# Swapping residues in a minibinder against a YCII-related domain-containing protein

The target was a YCII-related domain-containing protein from Bacillota, possibly a single domain of it.

Target sequence: MKKTYVILLEDTEKQLNRDVIARHVSHLKGFDSEGMLIICGPFEDYRGGMIILNCNSLEEAHMLAKKDPFVSEGYRSYSVRTLEVADKSNNFLG

Starting minibinder: GYLSKEEKDSADDAIKVAKESPGLSSDAAAKIEKIINKLKAVKSEKEYLEVKKILLKELRKEYKKAGIEIPPFLMWGL

The two are predicted to dock like this:
Amino acid sequence: MKKTYVILLEDTEKQLNRDVIARHVSHLKGFDSEGMLIICGPFEDYRGGMIILNCNSLEEAHMLAKKDPFVSEGYRSYSVRTLEVADKSNNFLG
Amino acid sequence: GYLSKEEKDSADDAIKVAKESPGLSSDAAAKIEKIINKLKAVKSEKEYLEVKKILLKELRKEYKKAGIEIPPFLMWGL
């Protein structure tokens, strides 16, 4: 069964600065270097962003999200959705 | 207004980031500044997202033309 974890970031009242953004980017690069980053970025048409990971569990996704400086320092709140992957390899679950 | 004082201060920082971008022309920075000033004046979330879409399009165009990456603050901070 193929799962990914979708971390949804939401704005808080606390405004980002250059320093925390740089540390956030380093955090994302860490995911990429470990081979767990599927895709990430800020939304164009919604105030927020998304990080999609192929980590090992929902519990791990929560732990990883909380280590993001955006989250741990209160600049963003987050939630996680477990996504059952539908793609060519499983006939889009059909 | 729709944006808080803190959000408007962040927009001012974004203008500085654009003006400080090595290789970005003063004309490109001025276009970006004009759009960010419009963003500061929006009256609703709908207007904010409409102007932000215009800003992102201009950022992609001007930074690609300059051959440099869009600074992270301009993508994540607004």
């Amino acid at each position: 069964m193929k799962k990914t974890y979708v971390i949804l970031l939401e704005d808080t009242e606390k405004q980002l600065n250059r320093d925390v953004i740089a540390r956030h980017v380093s955090h994302l690069k860490g995911f990429d270097s470990e081979g767990m980053l599927i895709i990430c970025g800020p939304f164009e048409d919604y105030r927020g962003g998304m990080i999609i990971l192929n980590c090992n569990s929902l519990e791990e996704a929560h732990m990883l999200a909380k280590k993001d400086p955006f989250v741990s320092e209160g600049y963003r709140s987050y939630s996680v959705r477990t996504l059952e992957v539908a793609d060519k390899s499983n006939n889009f679950l059909g | 207004g729709y944006l808080s004082k803190e959000e408007k201060d962040s927009a001012d920082d974004a203008i500085k980031v654009a003006k400080e971008s090595p290789g970005l022309s003063s004309d490109a920075a001025a276009k970006i500044e004009k759009i960010i000033n419009k963003l500061k004046a929006v009256k609703s979330e709908k207007e904010y997202l409409e102007v932000k879409k215009i800003l992102l399009k201009e950022l992609r165009k001007e930074y690609k033309k300059a051959g440099i990456e869009i600074p992270p603050f301009l993508m994540w901070g607004l």

None of these binders was made or tested, so every structure and binding effect below is a computed prediction.

## Trial 1: E7P, L56I and P72K

The E7P/L56I/P72K variant was predicted to be strongly affinity-lowering. In the parent sequence, here the starting design, E7 in binder helix 1 lay against target Q15 and formed a salt bridge with target R47. Binder L56 rested on target E44, and binder P72 grazed target I21. The variant could not be placed reliably on the target. Proline removes the charge and tends to disrupt helices, making E7P a plausible but unproven cause.

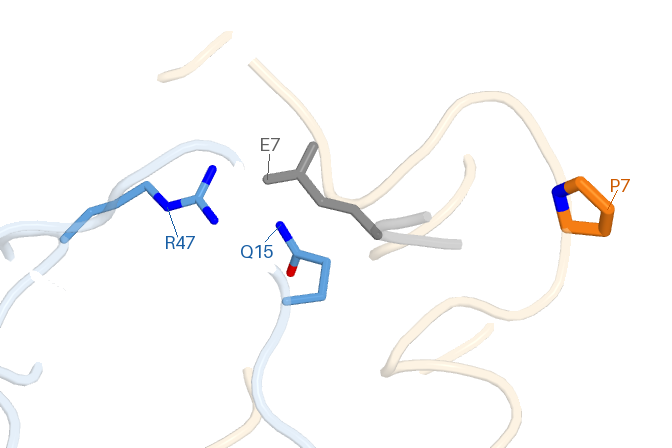
E7P laid onto the earlier design's pose near target Q15 and R47, with the old side chain gray, the new one orange and target residues blue. These views use one predicted model apiece and draw its polar contacts as dashes; some don't hold up in repeat predictions, and the text doesn't count them.

## Trial 2: L56R and G77A

Carrying L56R and G77A, the binder was expected to bind about as well as the parent sequence. In helix 3, R56 gave up leucine's packing against target E44 and only brushed target P42, forming no salt bridge despite its charge. In helix 4, A77 kept glycine's faint contact with target L16 and I21. Binder W76 also lost contact with target G41. Neither swap was kept.

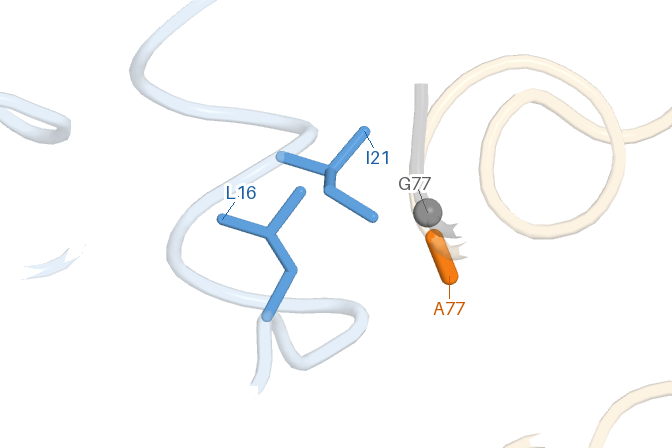
G77A beside target L16 and I21.

## Trial 3: L49A

The modelled grip of the L49A variant loosened sharply. L49, in binder helix 3, had nestled against the target's loop residues D45 and Y46, and with alanine no dependable binding arrangement emerged. This lone swap suggested that the loop needed a side chain large enough to reach and cover it. Leucine stayed.

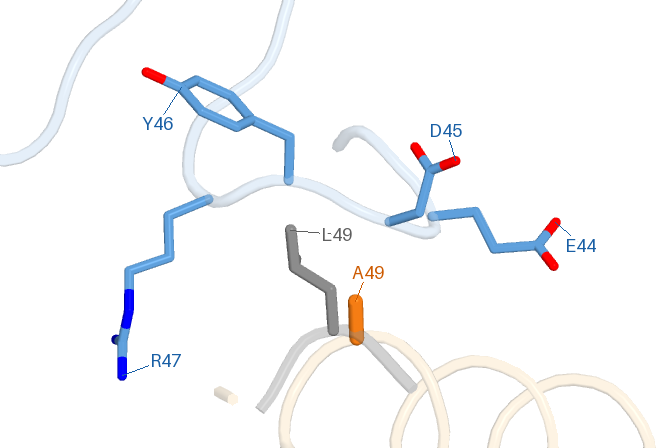
L49A with target E44, D45, Y46 and R47.

## Trial 4: E6D, S10D and F73M

Swapping in E6D, S10D and F73M probably cost a great deal of affinity, according to the prediction. Binder E6 and S10 had only skimmed the target around Q15, whereas F73 in binder helix 4 had lain across target N17, R18 and I21. The variant's position was uncertain. Trading a rigid ring for flexible methionine may have hurt, as may two aspartates, which suit helices poorly. All three were dropped.

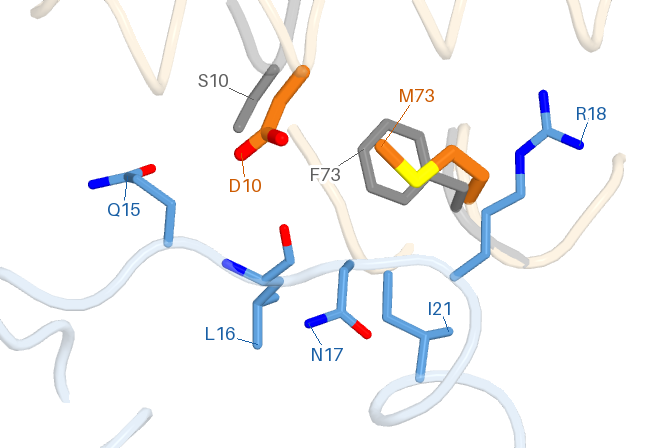
F73M and S10D with target Q15, L16, N17, R18 and I21.

## Trial 5: K16A

For K16A, computed binding was flat. Position 16 in binder helix 1 made only glancing contact with target R18, whether it held lysine or alanine. Removing a positive charge near an arginine might seem helpful, but the two were apparently too loosely associated for it to matter. The parent sequence stood.

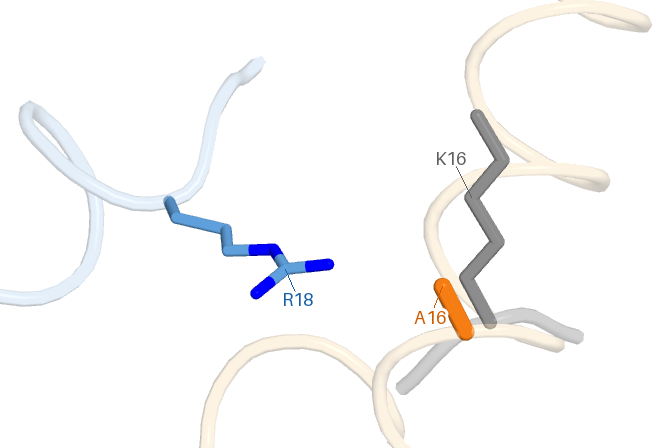
K16A near target R18.

## Trial 6: L3P

Variant L3P was predicted to preserve affinity. L3, in the binder's opening loop, had brushed target R47, while proline made no lasting contact. Binder E45 meanwhile gained a salt bridge to that arginine. The new ion pair brought no net benefit, and the swap was not retained.

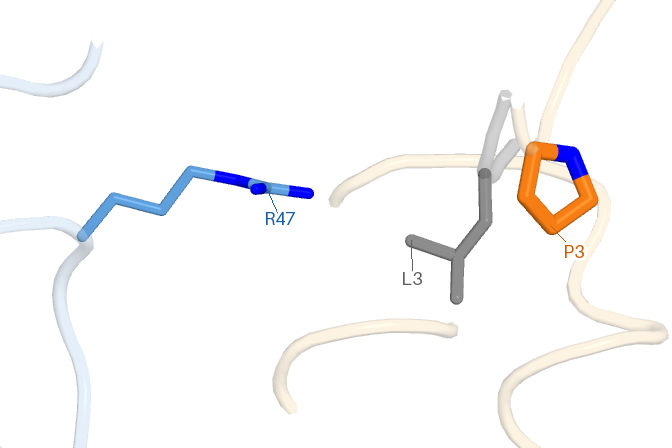
L3P near target R47.

## Trial 7: K52I and L56H

With K52I and L56H, the predicted interaction was far weaker than that of the parent sequence. In binder helix 3, K52 had lightly touched target F43 and E44, and L56 had leaned on E44. The variant found no convincing placement. Since position 56 had tolerated arginine in trial 2, losing leucine was unlikely to be the whole explanation. Histidine may have fitted badly, or the lysine near an acidic loop may have been missed. Both swaps were discarded.

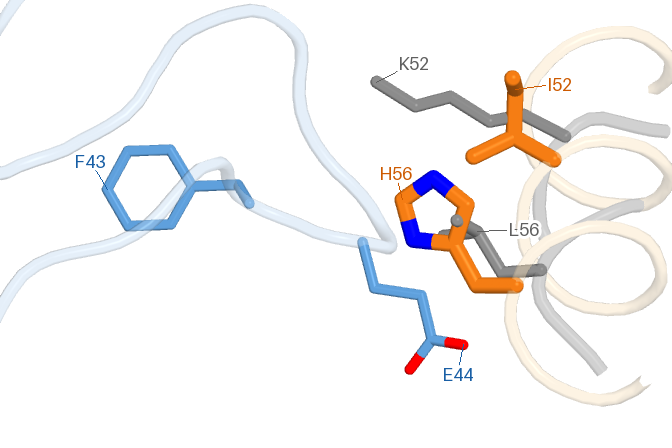
L56H and K52I beside target F43 and E44.

## Trial 8: E6K, E20K and F73E

The E6K/E20K/F73E variant lost much of its modelled grip. Binder E6 had been marginal to the interface, near target Q15, but binder E20 had formed a salt bridge with target R18, which lysine would tend to repel. F73E put a charge where a ring had covered target N17, R18 and I21. No trustworthy complex emerged to separate these effects, and the parent sequence remained.

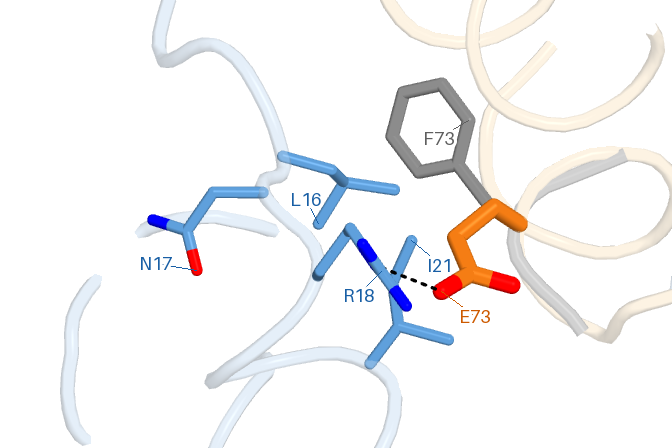
F73E with target L16, N17, R18 and I21.

## Trial 9: L49Y and K53Y

L49Y with K53Y probably made no real difference to computed affinity. Binder Y49 kept leucine's contacts with target D45 and Y46 and added a hydrogen bond to the backbone of target R47. One helical turn away, Y53 only grazed target E44, where lysine had made firmer contact. A gain and a loss may have cancelled. The pair was not kept, though it showed that position 49 could accommodate a ring.

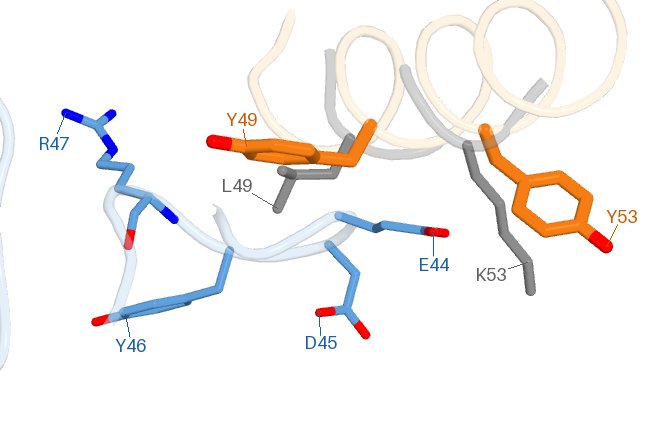
L49Y and K53Y with target E44, D45, Y46 and R47.

## Trial 10: Y2I and W76F

For Y2I and W76F, predicted binding was far down. Binder Y2 had hydrogen-bonded to target R47, which an isoleucine side chain cannot do. W76, in binder helix 4, had sat among target I21, H24, L28, G41, P42 and F70, a largely nonpolar pocket formed by helix and strand residues. The variant could not be docked with confidence, and either swap could have contributed. Neither was kept.

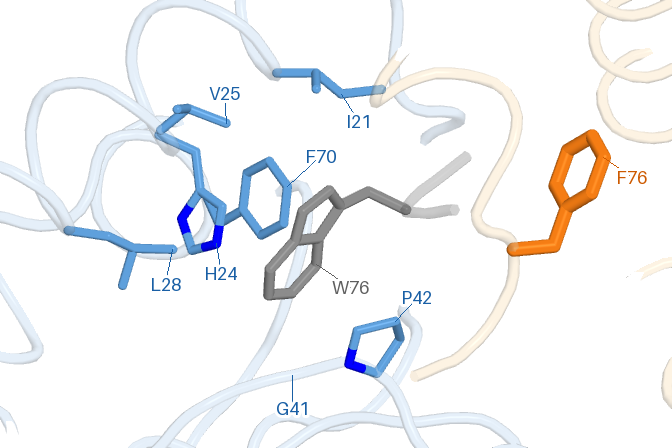
W76F laid onto the earlier design's pose among target I21, H24, V25, L28, G41, P42 and F70.

## Trial 11: E7R and F73N

The E7R/F73N variant was computed to be severely affinity-lowering and was set aside. E7R replaced the binder's salt-bridge partner for target R47 with a like charge. F73N left a small polar side chain in place of the ring that had covered target N17, R18 and I21. Both looked chemically unfavorable, but the variant's placement was too doubtful to reveal new contacts.

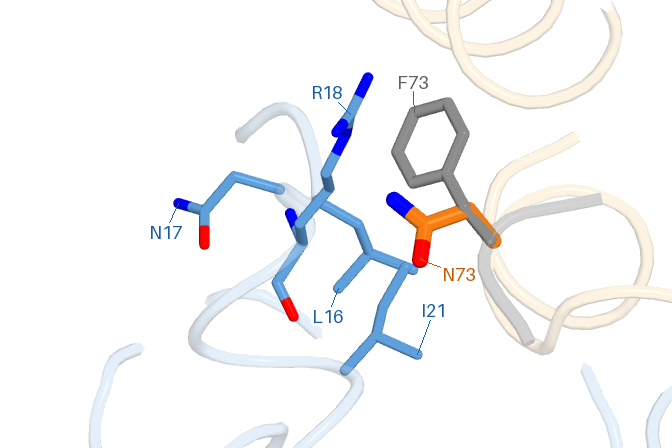
F73N with target L16, N17, R18 and I21.

## Trial 12: E6N, S10D and G77L

Carrying E6N, S10D and G77L, the binder was expected to bind much more weakly than the parent sequence. All three binder positions had made only light contact, with target Q15, L16 or I21, yet the variant had no reliable pose. Leucine may have crowded a space that had admitted glycine and alanine. S10D had also appeared in trial 4, making it another suspect. None was carried forward.

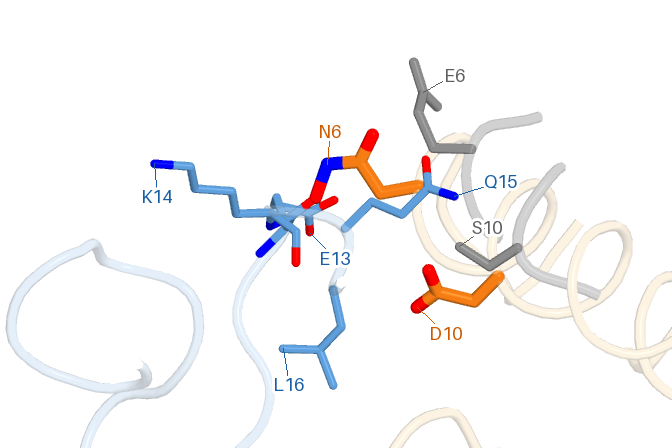
E6N and S10D with target E13, K14, Q15 and L16.

## Trial 13: W76F

With W76F alone, the modelled grip loosened. Tryptophan's double ring had spanned the target pocket from I21 and H24 to P42 and F70, and the phenylalanine variant could not be positioned with certainty. Aromatic character was apparently insufficient without tryptophan's size and shape. The loss was smaller than in trial 10, hinting that Y2I had added a cost there. Tryptophan stayed.

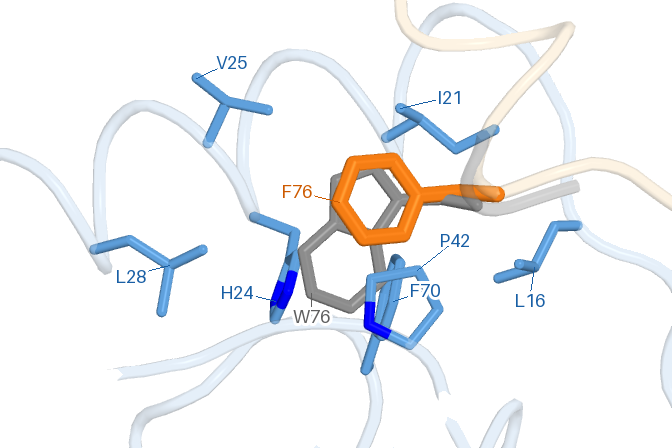
W76F among target L16, I21, H24, V25, L28, P42 and F70.

## Trial 14: R60K

The prediction for R60K was probably no real change in affinity. R60, in binder helix 3, had just reached target E44, and the shorter lysine made no persistent contact. That fringe interaction seemed to contribute little at this stage. The parent sequence kept its arginine.

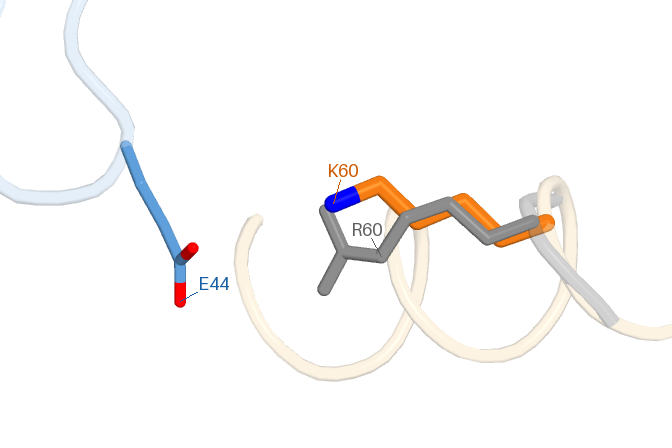
R60K near target E44.

## Trial 15: P22K

Computed binding was level for P22K. Position 22 lay in a binder loop and had no consistent contact with the target as either proline or lysine. The added charge presumably had nothing to engage, and the swap was not adopted.

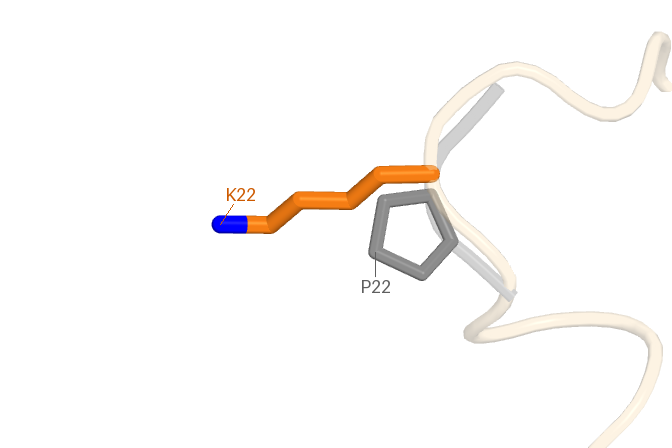
P22K, with no target residue close enough to be drawn.

## Trial 16: A14M and L49F

The A14M/L49F variant was predicted to enhance affinity. Binder F49 retained leucine's contacts with target D45 and Y46 and extended them to R47, consistent with a broad, flat ring covering more of the loop. Position 14 in binder helix 1 stayed clear of the target before and after. The contacts pointed toward L49F, although an indirect contribution from methionine could not be excluded. This variant became the parent sequence.

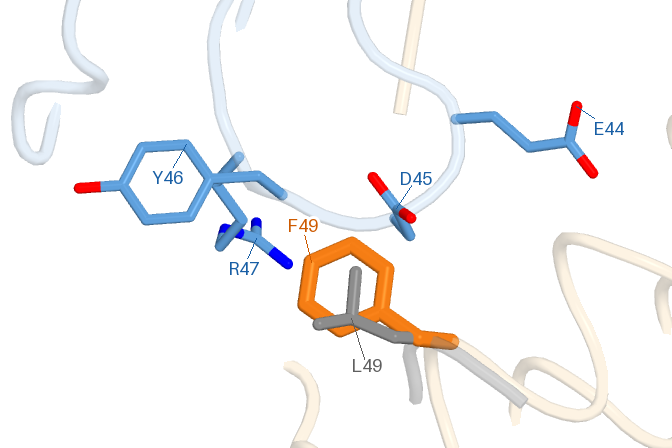
L49F with target E44, D45, Y46 and R47.

## Trial 17: D13E, K53R and P72A

With D13E, K53R and P72A, the modelled interaction was stronger than that of the parent sequence. Binder D13 had made no stable contact, but glutamate, one carbon longer, lay against target R18 and formed a salt bridge with it. Binder R53 settled onto target E44, which lysine had only brushed in this parent. Binder A72 kept proline's light contact with target I21 and V25. Longer reach toward opposite charges may have helped, though no swap was isolated. All three were carried forward.

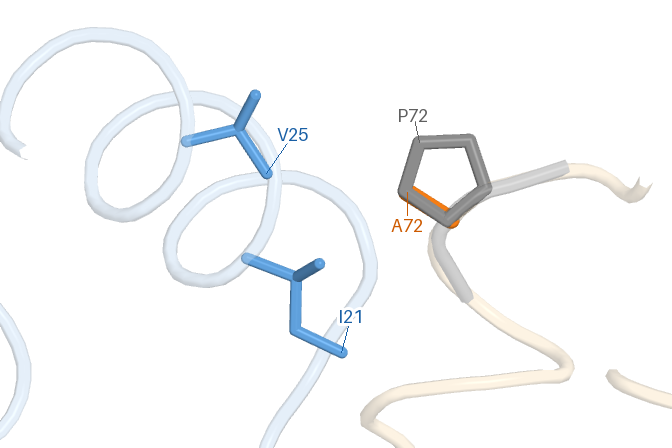
P72A beside target I21 and V25.

## Trial 18: A11L

The predicted grip of the A11L variant tightened. Neither alanine nor leucine at this helix 1 position made steady contact with the target. Elsewhere, binder S10 gained a hydrogen bond to target Q15, while binder K52 gained one to the backbone of target F43 and came to rest against target E44. Leucine may have adjusted the binder's own packing and so positioned these residues better. The swap joined the parent sequence.

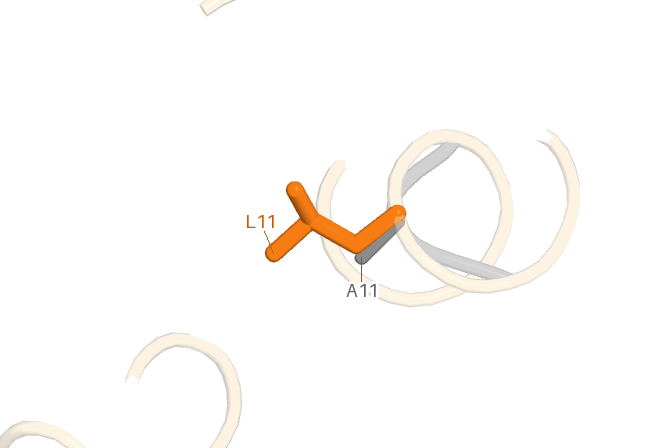
A11L, with no target residue near enough to be drawn.

## Trial 19: E45Q and F49E

For E45Q and F49E, computed binding was down steeply. Binder E45 had skimmed target R47, and glutamine lost that contact. Where binder F49 had covered target D45, Y46 and R47, glutamate merely grazed D45. Lost packing and a negative charge beside an acidic loop were the likely causes, in keeping with the other swaps at position 49, though E45Q may have contributed. Both were rejected.

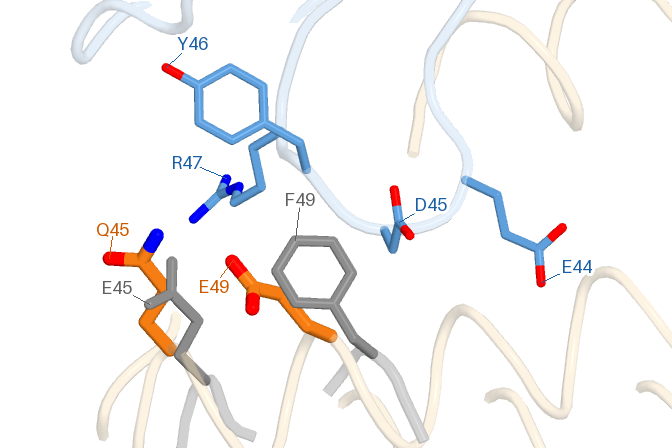
F49E and E45Q with target E44, D45, Y46 and R47.

## The best design

The trial 18 variant was the best overall, carrying A11L, D13E, A14M, L49F, K53R and P72A. It was predicted to bind far better than the starting design, with a confidently modelled interface.

Final sequence: GYLSKEEKDSLDEMIKVAKESPGLSSDAAAKIEKIINKLKAVKSEKEYFEVKRILLKELRKEYKKAGIEIPAFLMWGL

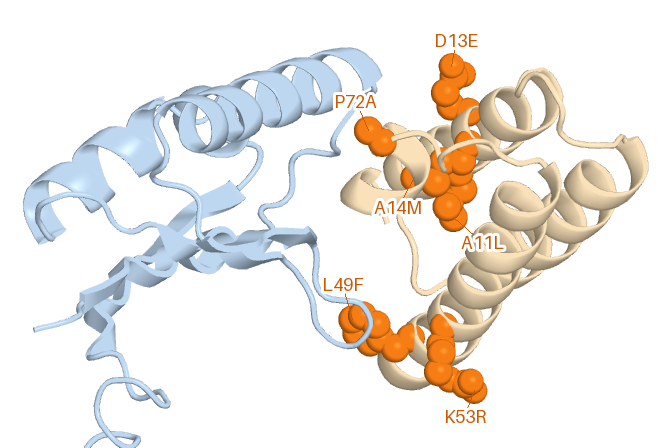
The whole final complex, with the target pale blue, the binder pale orange and side chains that differ from the start as orange spheres.

## What the predictions favored

The predictions favored two bulky anchors, each supported by a single swap. Binder position 76 needed tryptophan in the target pocket around I21, H24, L28, P42 and F70. Binder position 49 needed a large, uncharged side chain over target D45 to R47, with phenylalanine in the best design. Binder F73, against target N17, R18 and I21, also looked worth keeping, although it was only ever replaced alongside other swaps.

Around these anchors, the final model paired complementary chemistry. Target R18 had a salt bridge with binder E13 and packing from binder V17. Target E44 had a salt bridge with binder R60 and packing from binder K52 and L56. Binder Y2, S10 and K52 hydrogen-bonded to target R47, Q15 and the F43 backbone, respectively. Leucine at binder position 11 helped without steady target contact of its own.

The predictions argued against shrinking either anchor. More tentatively, because the swaps came in groups, they disfavored an acid at binder position 49, aspartate at 10, bulk at 77, and positive charges facing target R18 or R47.